User: What is the target, and how does the starting design sit on it?

Reply: The target is a histidine-containing phosphotransfer (HPt) domain protein from Thiohalophilus, and the design is an 85-residue minibinder. All structures and outcomes here are computed predictions, not measurements.

Target: MAENSSSTDNRALLDKDQALEQAGGSESLARELFGMLLDDLPVLRQQLQQAIADDRADAMWDHAHKLYGSTVYCGVPALREAARAMEECIKQQNKAELTACFAQLAAEIERLLEQGPQLTEQLRRDE

Starting design: HEEEERERRRERREHLRRLLREVEELMDRHEEEAREVLREAERERGNSPEAERYIRDYFSEHPDFNAKLQRLYRRAQRELEEVEQ

A model of the two together, with the target as the first chain:
């Protein structure tokens, strides 16, 4: 249990250097991409949740992959890892694990949305 | 007063034009990176099942970012049109 006490803190909600690199060094573009992510997440979450409830494997994969893709280029390592783990759960076709995987992903989405304004401000304070 | 409003509109317009250029440049960069992956796969593995697997694995880990950039581009274009009204 070596990193148990700070497991969520070991993967940052926002990695500013990564966000800037993915945005070609542009702080303004990184902020716009992050803002788009915050705008998209509630819909992406709901779509994936609905696909799970409908037990549609192709829709689950499509929505999970779209959600993963939206996280890859925004410097959000905690959410990116949760989305990657959700894709693995879907590939394994284990319905009992799908609920647990989705709950973890939804928790990371909520953490990011709750801190969104503070994190956006970090991208403006380029020190 | 009215001069200040014209100045703010001018600055917003220039910001949006800069953002559009940056999005285009980033899209071009990602497109070139994708082409380089395809060239490298062909050069190293030819038209083989190994090349196809390499390409598939690469793009599975690097989802299509340009669709998101295109959405941002269209949004910035709409905002620019509103500023120019």
């Amino acid at each position: 249990m070596a990193e148990n006490s700070s497991s969520t803190d070991n993967r940052a909600l926002l990695d500013k250097d990564q966000a800037l690199e993915q945005a070609g060094g542009s702080e303004s573009l990184a902020r716009e991409l992050f803002g788009m992510l915050l705008d998209d997440l509630p819909v992406l979450r709901q779509q994936l949740q609905q696909a799970i409830a409908d037990d549609r494997a192709d829709a689950m994969w499509d929505h999970a992959h779209k959600l993963y893709g939206s996280t890859v280029y925004c410097g959000v390592p905690a959410l990116r890892e949760a989305a990657r783990a959700m894709e693995e759960c879907i590939k394994q076709q284990n319905k009992a694990e799908l609920t647990a995987c989705f709950a973890q992903l939804a928790a990371e989405i909520e953490r990011l949305l709750e801190q969104g304004p503070q994190l956006t401000e970090q991208l403006r304070r380029d020190e | 007063h009215e001069e200040e409003e014209r100045e703010r509109r001018r600055e917003r317009r220039e910001h949006l034009r800069r953002l559009l250029r940056e999005v285009e440049e980033l899209m071009d960069r990602h497109e070139e990176e994708a082409r380089e992956v395809l060239r490298e796969a062909e050069r190293e593995r030819g038209n083989s099942p190994e090349a196809e697997r390499y390409i598939r694995d690469y793009f599975s880990e690097h989802p299509d970012f340009n669709a998101k950039l295109q959405r941002l581009y269209r949004r910035a274009q709409r905002e620019l049109e509103e500023v120019e009204q």

Two binder helices meet a mostly helical surface. On the first, Leu19 and Leu26 rest against the target's Leu29, Glu22 hydrogen-bonds to its Ser26, and His30 touches its Tyr73. On the second, Phe65, Lys68 and Leu72 cover the target's Leu33 and Met36, while Arg71 and Arg75 pair with its acidic residues. Each step mutates the template, meaning the best design so far.

User: What happens with Glu22Asp and Ser60Gly?

Reply: The variant is a poorer predicted binder, so the starting design remains the template. Asp22, in the first helix, keeps the hydrogen bond to target Ser26 and nestles against it. Gly60 gives up serine's faint contact with target His65 and Tyr68, and binder Pro63 loses several contacts nearby. Glycine may loosen the second helix, though neither mutation is tested alone.

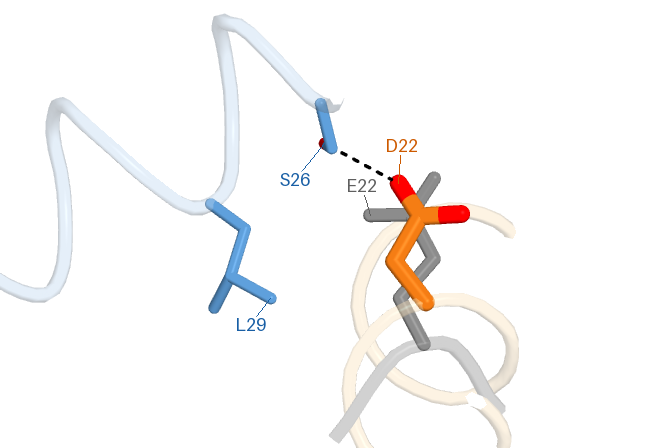
Glu22Asp near target Ser26 and Leu29, with the old side chain gray, the new one orange and target residues blue. These views use one predicted model apiece and draw its polar contacts as dashes; some don't hold up in repeat predictions, and the text doesn't count them.

User: And Glu22Phe, Lys68Arg and Arg75Glu?

Reply: Predicted affinity falls sharply, and no reliable pose emerges. In the template, Glu22 bonds to target Ser26, Lys68 to the backbone of target Ser70, and Arg75 to target Glu32 and Asp39. Phenylalanine cannot make that first bond, and glutamate would face two acids, but these explanations are inferences.

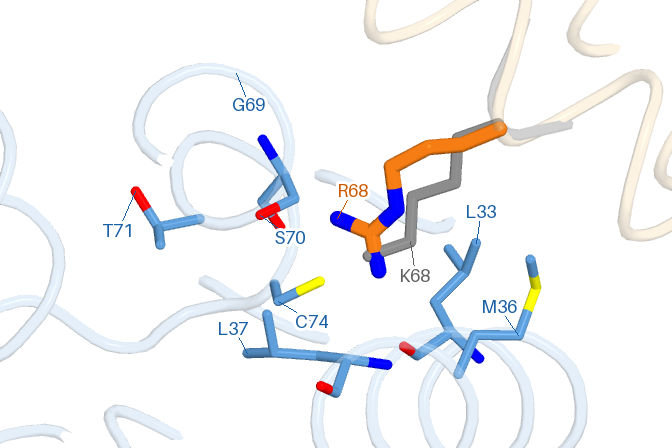
Lys68Arg overlaid on the earlier pose, near target Leu33, Met36 and Ser70.

User: How do His15Tyr and His30Lys fare?

Reply: They come out ahead in the prediction, and both enter the template. His15, in the first helix, only grazed the target, whereas Tyr15 lies against target Ser28 and hydrogen-bonds to Arg31 and Glu32. Lys30 drops histidine's contact with target Tyr73, and binder Arg75 loses its bridge to target Asp39. Tyrosine's longer reach is the likelier source of the gain.

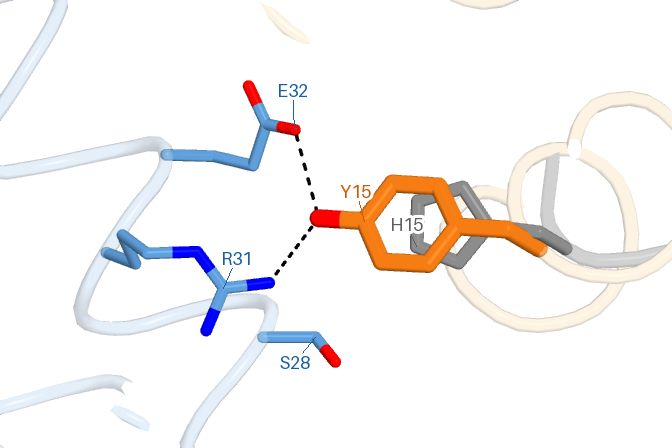
His15Tyr beside target Ser28, Arg31 and Glu32.

User: What about His62Arg, Phe65Trp and Arg75Ile in the second helix?

Reply: These are expected to hurt, and are not kept. Trp65 touches target Leu33 and Tyr73 just as phenylalanine did, so its larger ring finds no new partner. Arg62 and Ile75 lose their predecessors' light contacts, and binder Pro63 slips off target Tyr68 and Gly69. No single loss clearly explains the result.

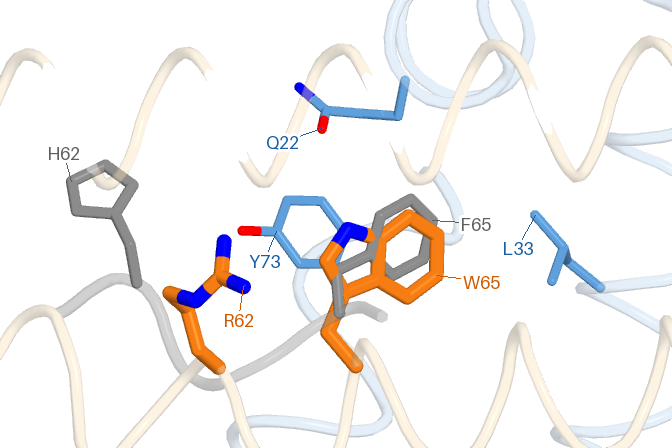
Phe65Trp and His62Arg with target Gln22, Leu33 and Tyr73.

User: What comes of Tyr15His, Leu26Gln and Arg71Met?

Reply: This variant is predicted to bind much more weakly. His15 loses tyrosine's hydrogen bonds. Met71 still touches target Met36 but cannot form a salt bridge with Asp40; binder Lys68 pairs with that acid instead, leaving target Leu33 and Ser70. Gln26 keeps leucine's contacts and adds a bond to the backbone of target Gln22, which apparently cannot offset the losses.

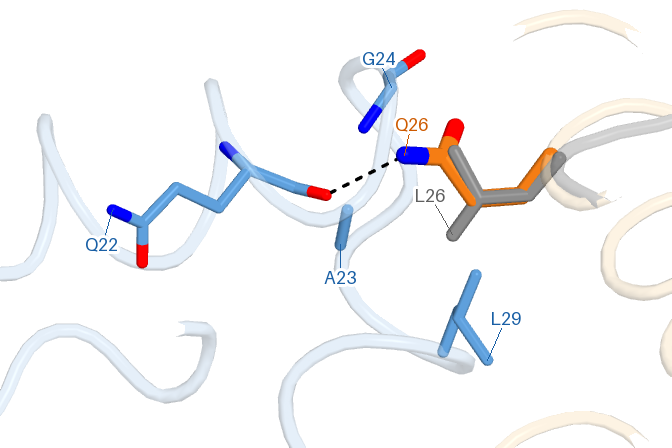
Leu26Gln among target Gln22, Ala23, Gly24 and Leu29.

User: And Glu61Ala with Lys68Met?

Reply: Predicted affinity is about level, so the template stands. Position 61 only brushes the target either way. Met68 gives up lysine's bond to the target's Ser70 backbone but adds Leu37 and Cys74 to its contacts with Leu33 and Met36. Extra nonpolar contact may make up for the missing bond.

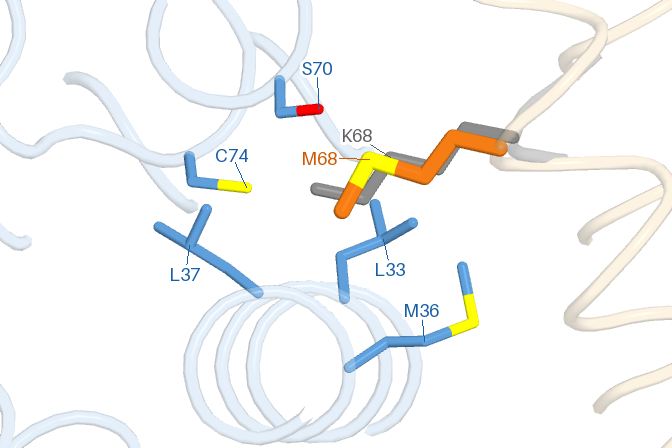
Lys68Met with target Leu33, Met36, Leu37, Ser70 and Cys74.

User: What does Glu22Asp do alongside Asp64Thr?

Reply: The prediction hardly moves, and neither is adopted. Asp22 again bonds to and sits against target Ser26. Thr64 reaches target Gly69, where aspartate had no steady partner, but binder Pro63 loses Gly69 and Tyr68. It looks like an even trade.

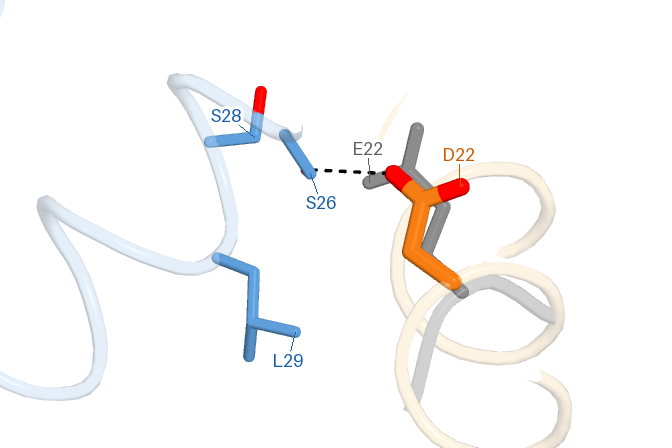
Glu22Asp near target Ser26, Ser28 and Leu29.

User: How about Leu19His, Glu22Gln and Lys68Val?

Reply: They come out far behind in the prediction. His19 still meets target Leu29 and Glu32, and Gln22 keeps the bond to target Ser26. Short, branched Val68, however, scarcely reaches target Leu33 and Met36 and loses the Ser70 bond. Lost reach is a plausible cause, and polar histidine may also suit target Leu29 less well than leucine does.

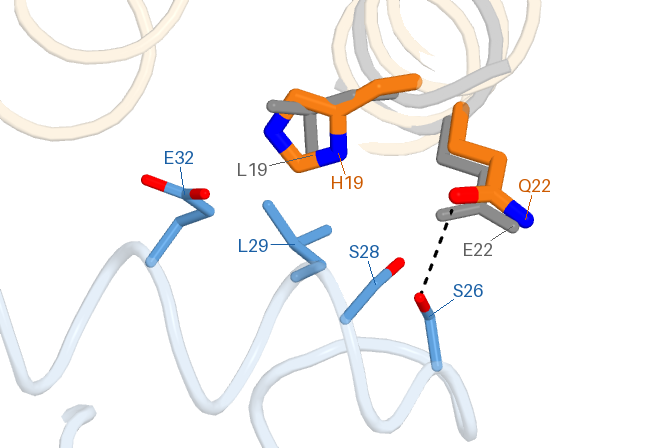
Leu19His and Glu22Gln with target Ser26, Ser28, Leu29 and Glu32.

User: What follows from Leu19Lys, Lys30Ser and Arg71His?

Reply: The result is a much poorer predicted binder, with no dependable pose. Lys30 had no steady contact to lose, so suspicion falls on the other two. Lys19 would bring a charge next to target Leu29, and His71, shorter and mostly neutral, is a poor substitute for arginine opposite target Asp40.

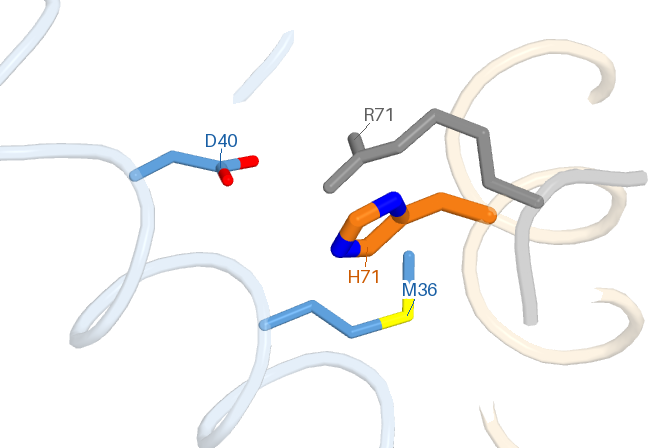
Arg71His by target Met36 and Asp40.

User: And Glu22Asp with Arg39Glu?

Reply: Predicted binding is essentially unchanged, and the template stays. Binder position 39 makes no steady contact with either charge, while Asp22 keeps the bond to target Ser26 and lies against it. This suggests that shortening the acid at 22 is roughly neutral.

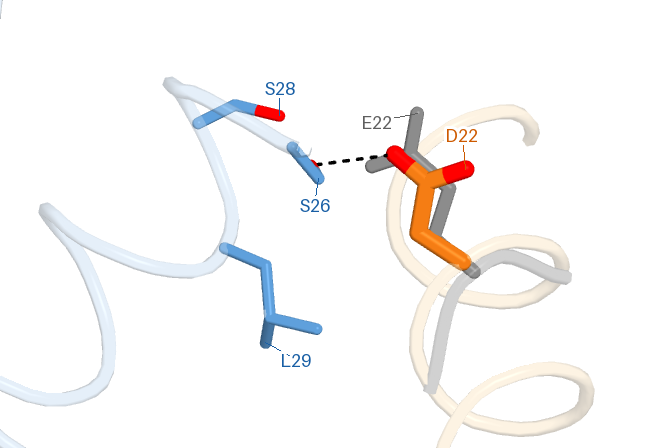
Glu22Asp alongside target Ser26, Ser28 and Leu29.

User: What do Leu69Lys and Arg71Leu do?

Reply: Predicted affinity drops steeply, and the binder's placement becomes uncertain. In the template's second helix, Leu69 rests on target Leu33 and Arg71 pairs with target Asp40. The mutations probably mismatch both sites, offering a charge to the nonpolar partner and a hydrocarbon to the acid.

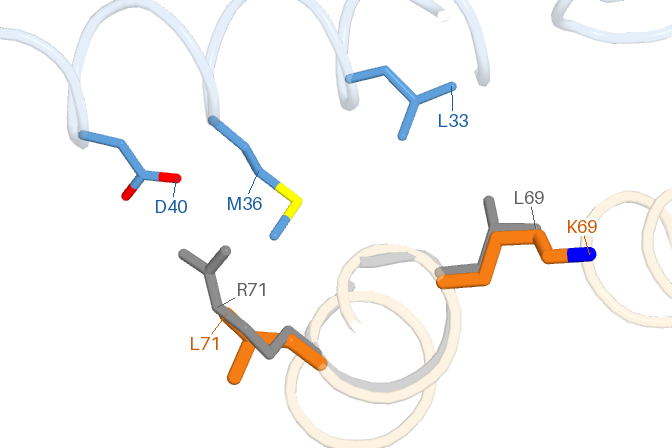
Arg71Leu and Leu69Lys with target Leu33, Met36 and Asp40.

User: How does the design take Lys30Thr, His62Phe and Leu72Tyr?

Reply: They are expected to hurt badly, and the model finds no convincing pose. Lys30 and His62 had little or no contact, but Leu72 fitted against target Glu32, Leu33 and Met36. Tyrosine may be too bulky there, though the step does not isolate it.

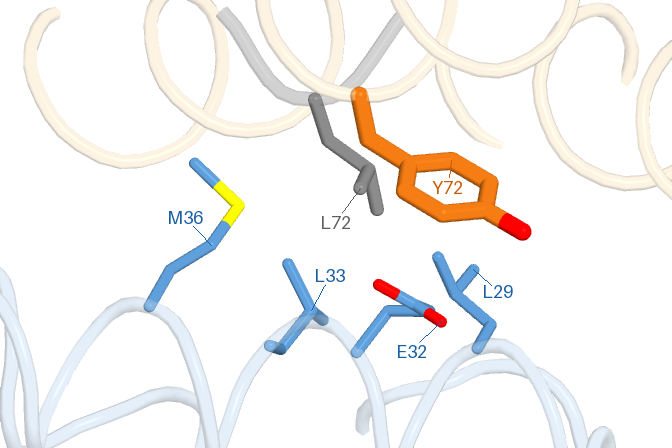
Leu72Tyr amid target Leu29, Glu32, Leu33 and Met36.

User: What about Arg12Met, Val23Ala and Arg29Asn in the first helix?

Reply: The variant falls far behind in the prediction, without a trustworthy pose. The old contacts do not explain this: Arg12 had no steady partner, Val23 only skimmed target Leu29, and Arg29 only skimmed target Gly24. An effect on the binder's own helix is possible.

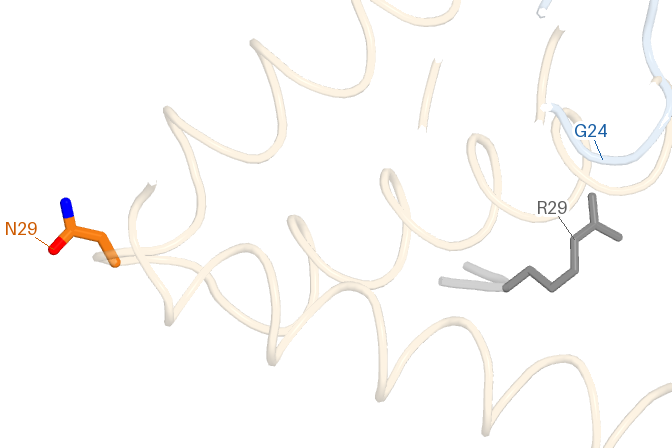
Arg29Asn superimposed on the earlier pose, near target Gly24.

User: And Tyr15Leu with Leu19Lys?

Reply: This pair is predicted to bind far more weakly. Leu15 holds none of tyrosine's contacts with target Ser28, Arg31 and Glu32. Lys19 gains a salt bridge to target Glu32 but leaves Leu29. The new charge pair seems a poor exchange for the lost packing and hydrogen bonds.

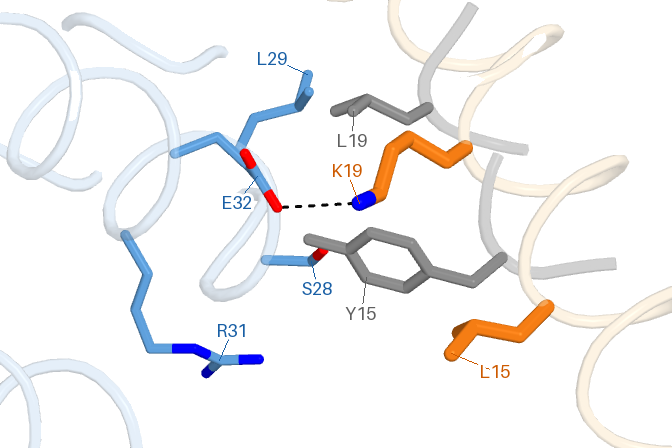
Leu19Lys and Tyr15Leu with target Ser28, Leu29, Arg31 and Glu32.

User: What happens with Leu19Glu and Arg71Leu?

Reply: Predicted affinity falls a long way. Glu19 gives up leucine's packing and sets a negative charge close to target Glu32, where repulsion is likely. Leu71 keeps contact with target Met36 but loses the Asp40 salt bridge. Either could account for much of the decline.

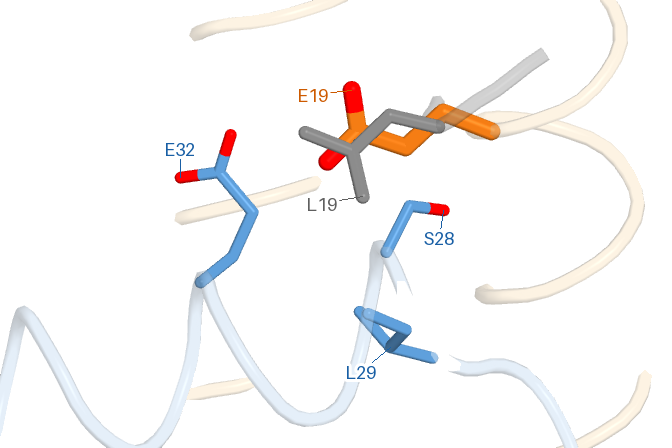
Leu19Glu near target Ser28, Leu29 and Glu32.

User: How do Glu22Asp, Val23Ile and His62Leu fare?

Reply: The variant is a better predicted binder, and all three join the template. Ile23, one carbon larger than valine, settles against target Leu29, which valine only skimmed. Asp22 holds target Ser26 as in earlier steps, Leu62 touches target Tyr73 as lightly as histidine did, and binder Pro63 loses target Tyr68 and Gly69. Since Asp22 brought no gain before, Ile23 is the likeliest contributor, though it is not isolated.

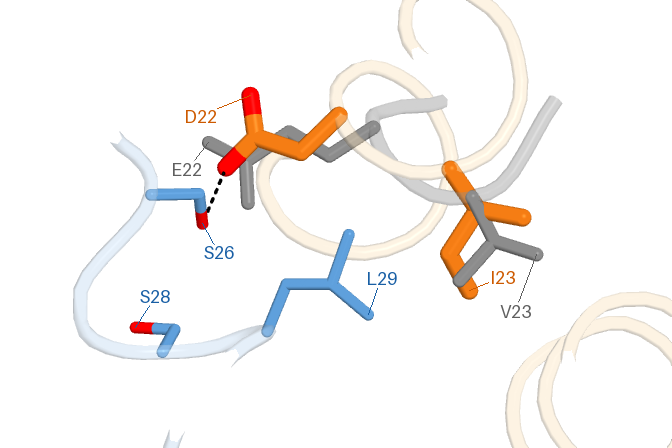
Glu22Asp and Val23Ile with target Ser26, Ser28 and Leu29.

User: Which design is best overall?

Reply: That one, carrying His15Tyr, Glu22Asp, Val23Ile, His30Lys and His62Leu. It is predicted to bind far more tightly than the start, with a confidently modelled interface.

Final design: HEEEERERRRERREYLRRLLRDIEELMDRKEEEAREVLREAERERGNSPEAERYIRDYFSELPDFNAKLQRLYRRAQRELEEVEQ

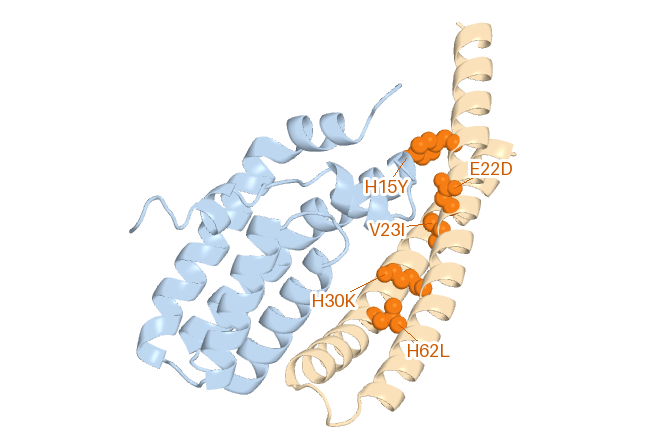
The whole final complex, with the target pale blue, the binder pale orange and side chains that differ from the start as orange spheres.

User: So what does this target want from a binder?

Reply: The predictions favor nonpolar cover for the target's Leu29, Leu33 and Met36, edged with polar bonds. On the binder's first helix, that means Leu19, Ile23 and Leu26 around target Leu29, Tyr15 bonding to target Glu32, and aspartate or glutamate at 22 for target Ser26.

On the second helix, they favor Phe65 against target Leu33 and Tyr73, leucines at 69 and 72, and a long, unbranched lysine or methionine at 68. Arg71 and Arg75 supply positive charge for target Asp40 and Glu32, and in the final model binder Glu61 bonds to target Tyr68.

Every variant replacing Leu19, Arg71 or the newly gained Tyr15 comes out far behind, although always with other mutations present. The predictions also argue, less firmly, against valine at 68, charge at 69, a bulky ring at 72 and an acid at 75.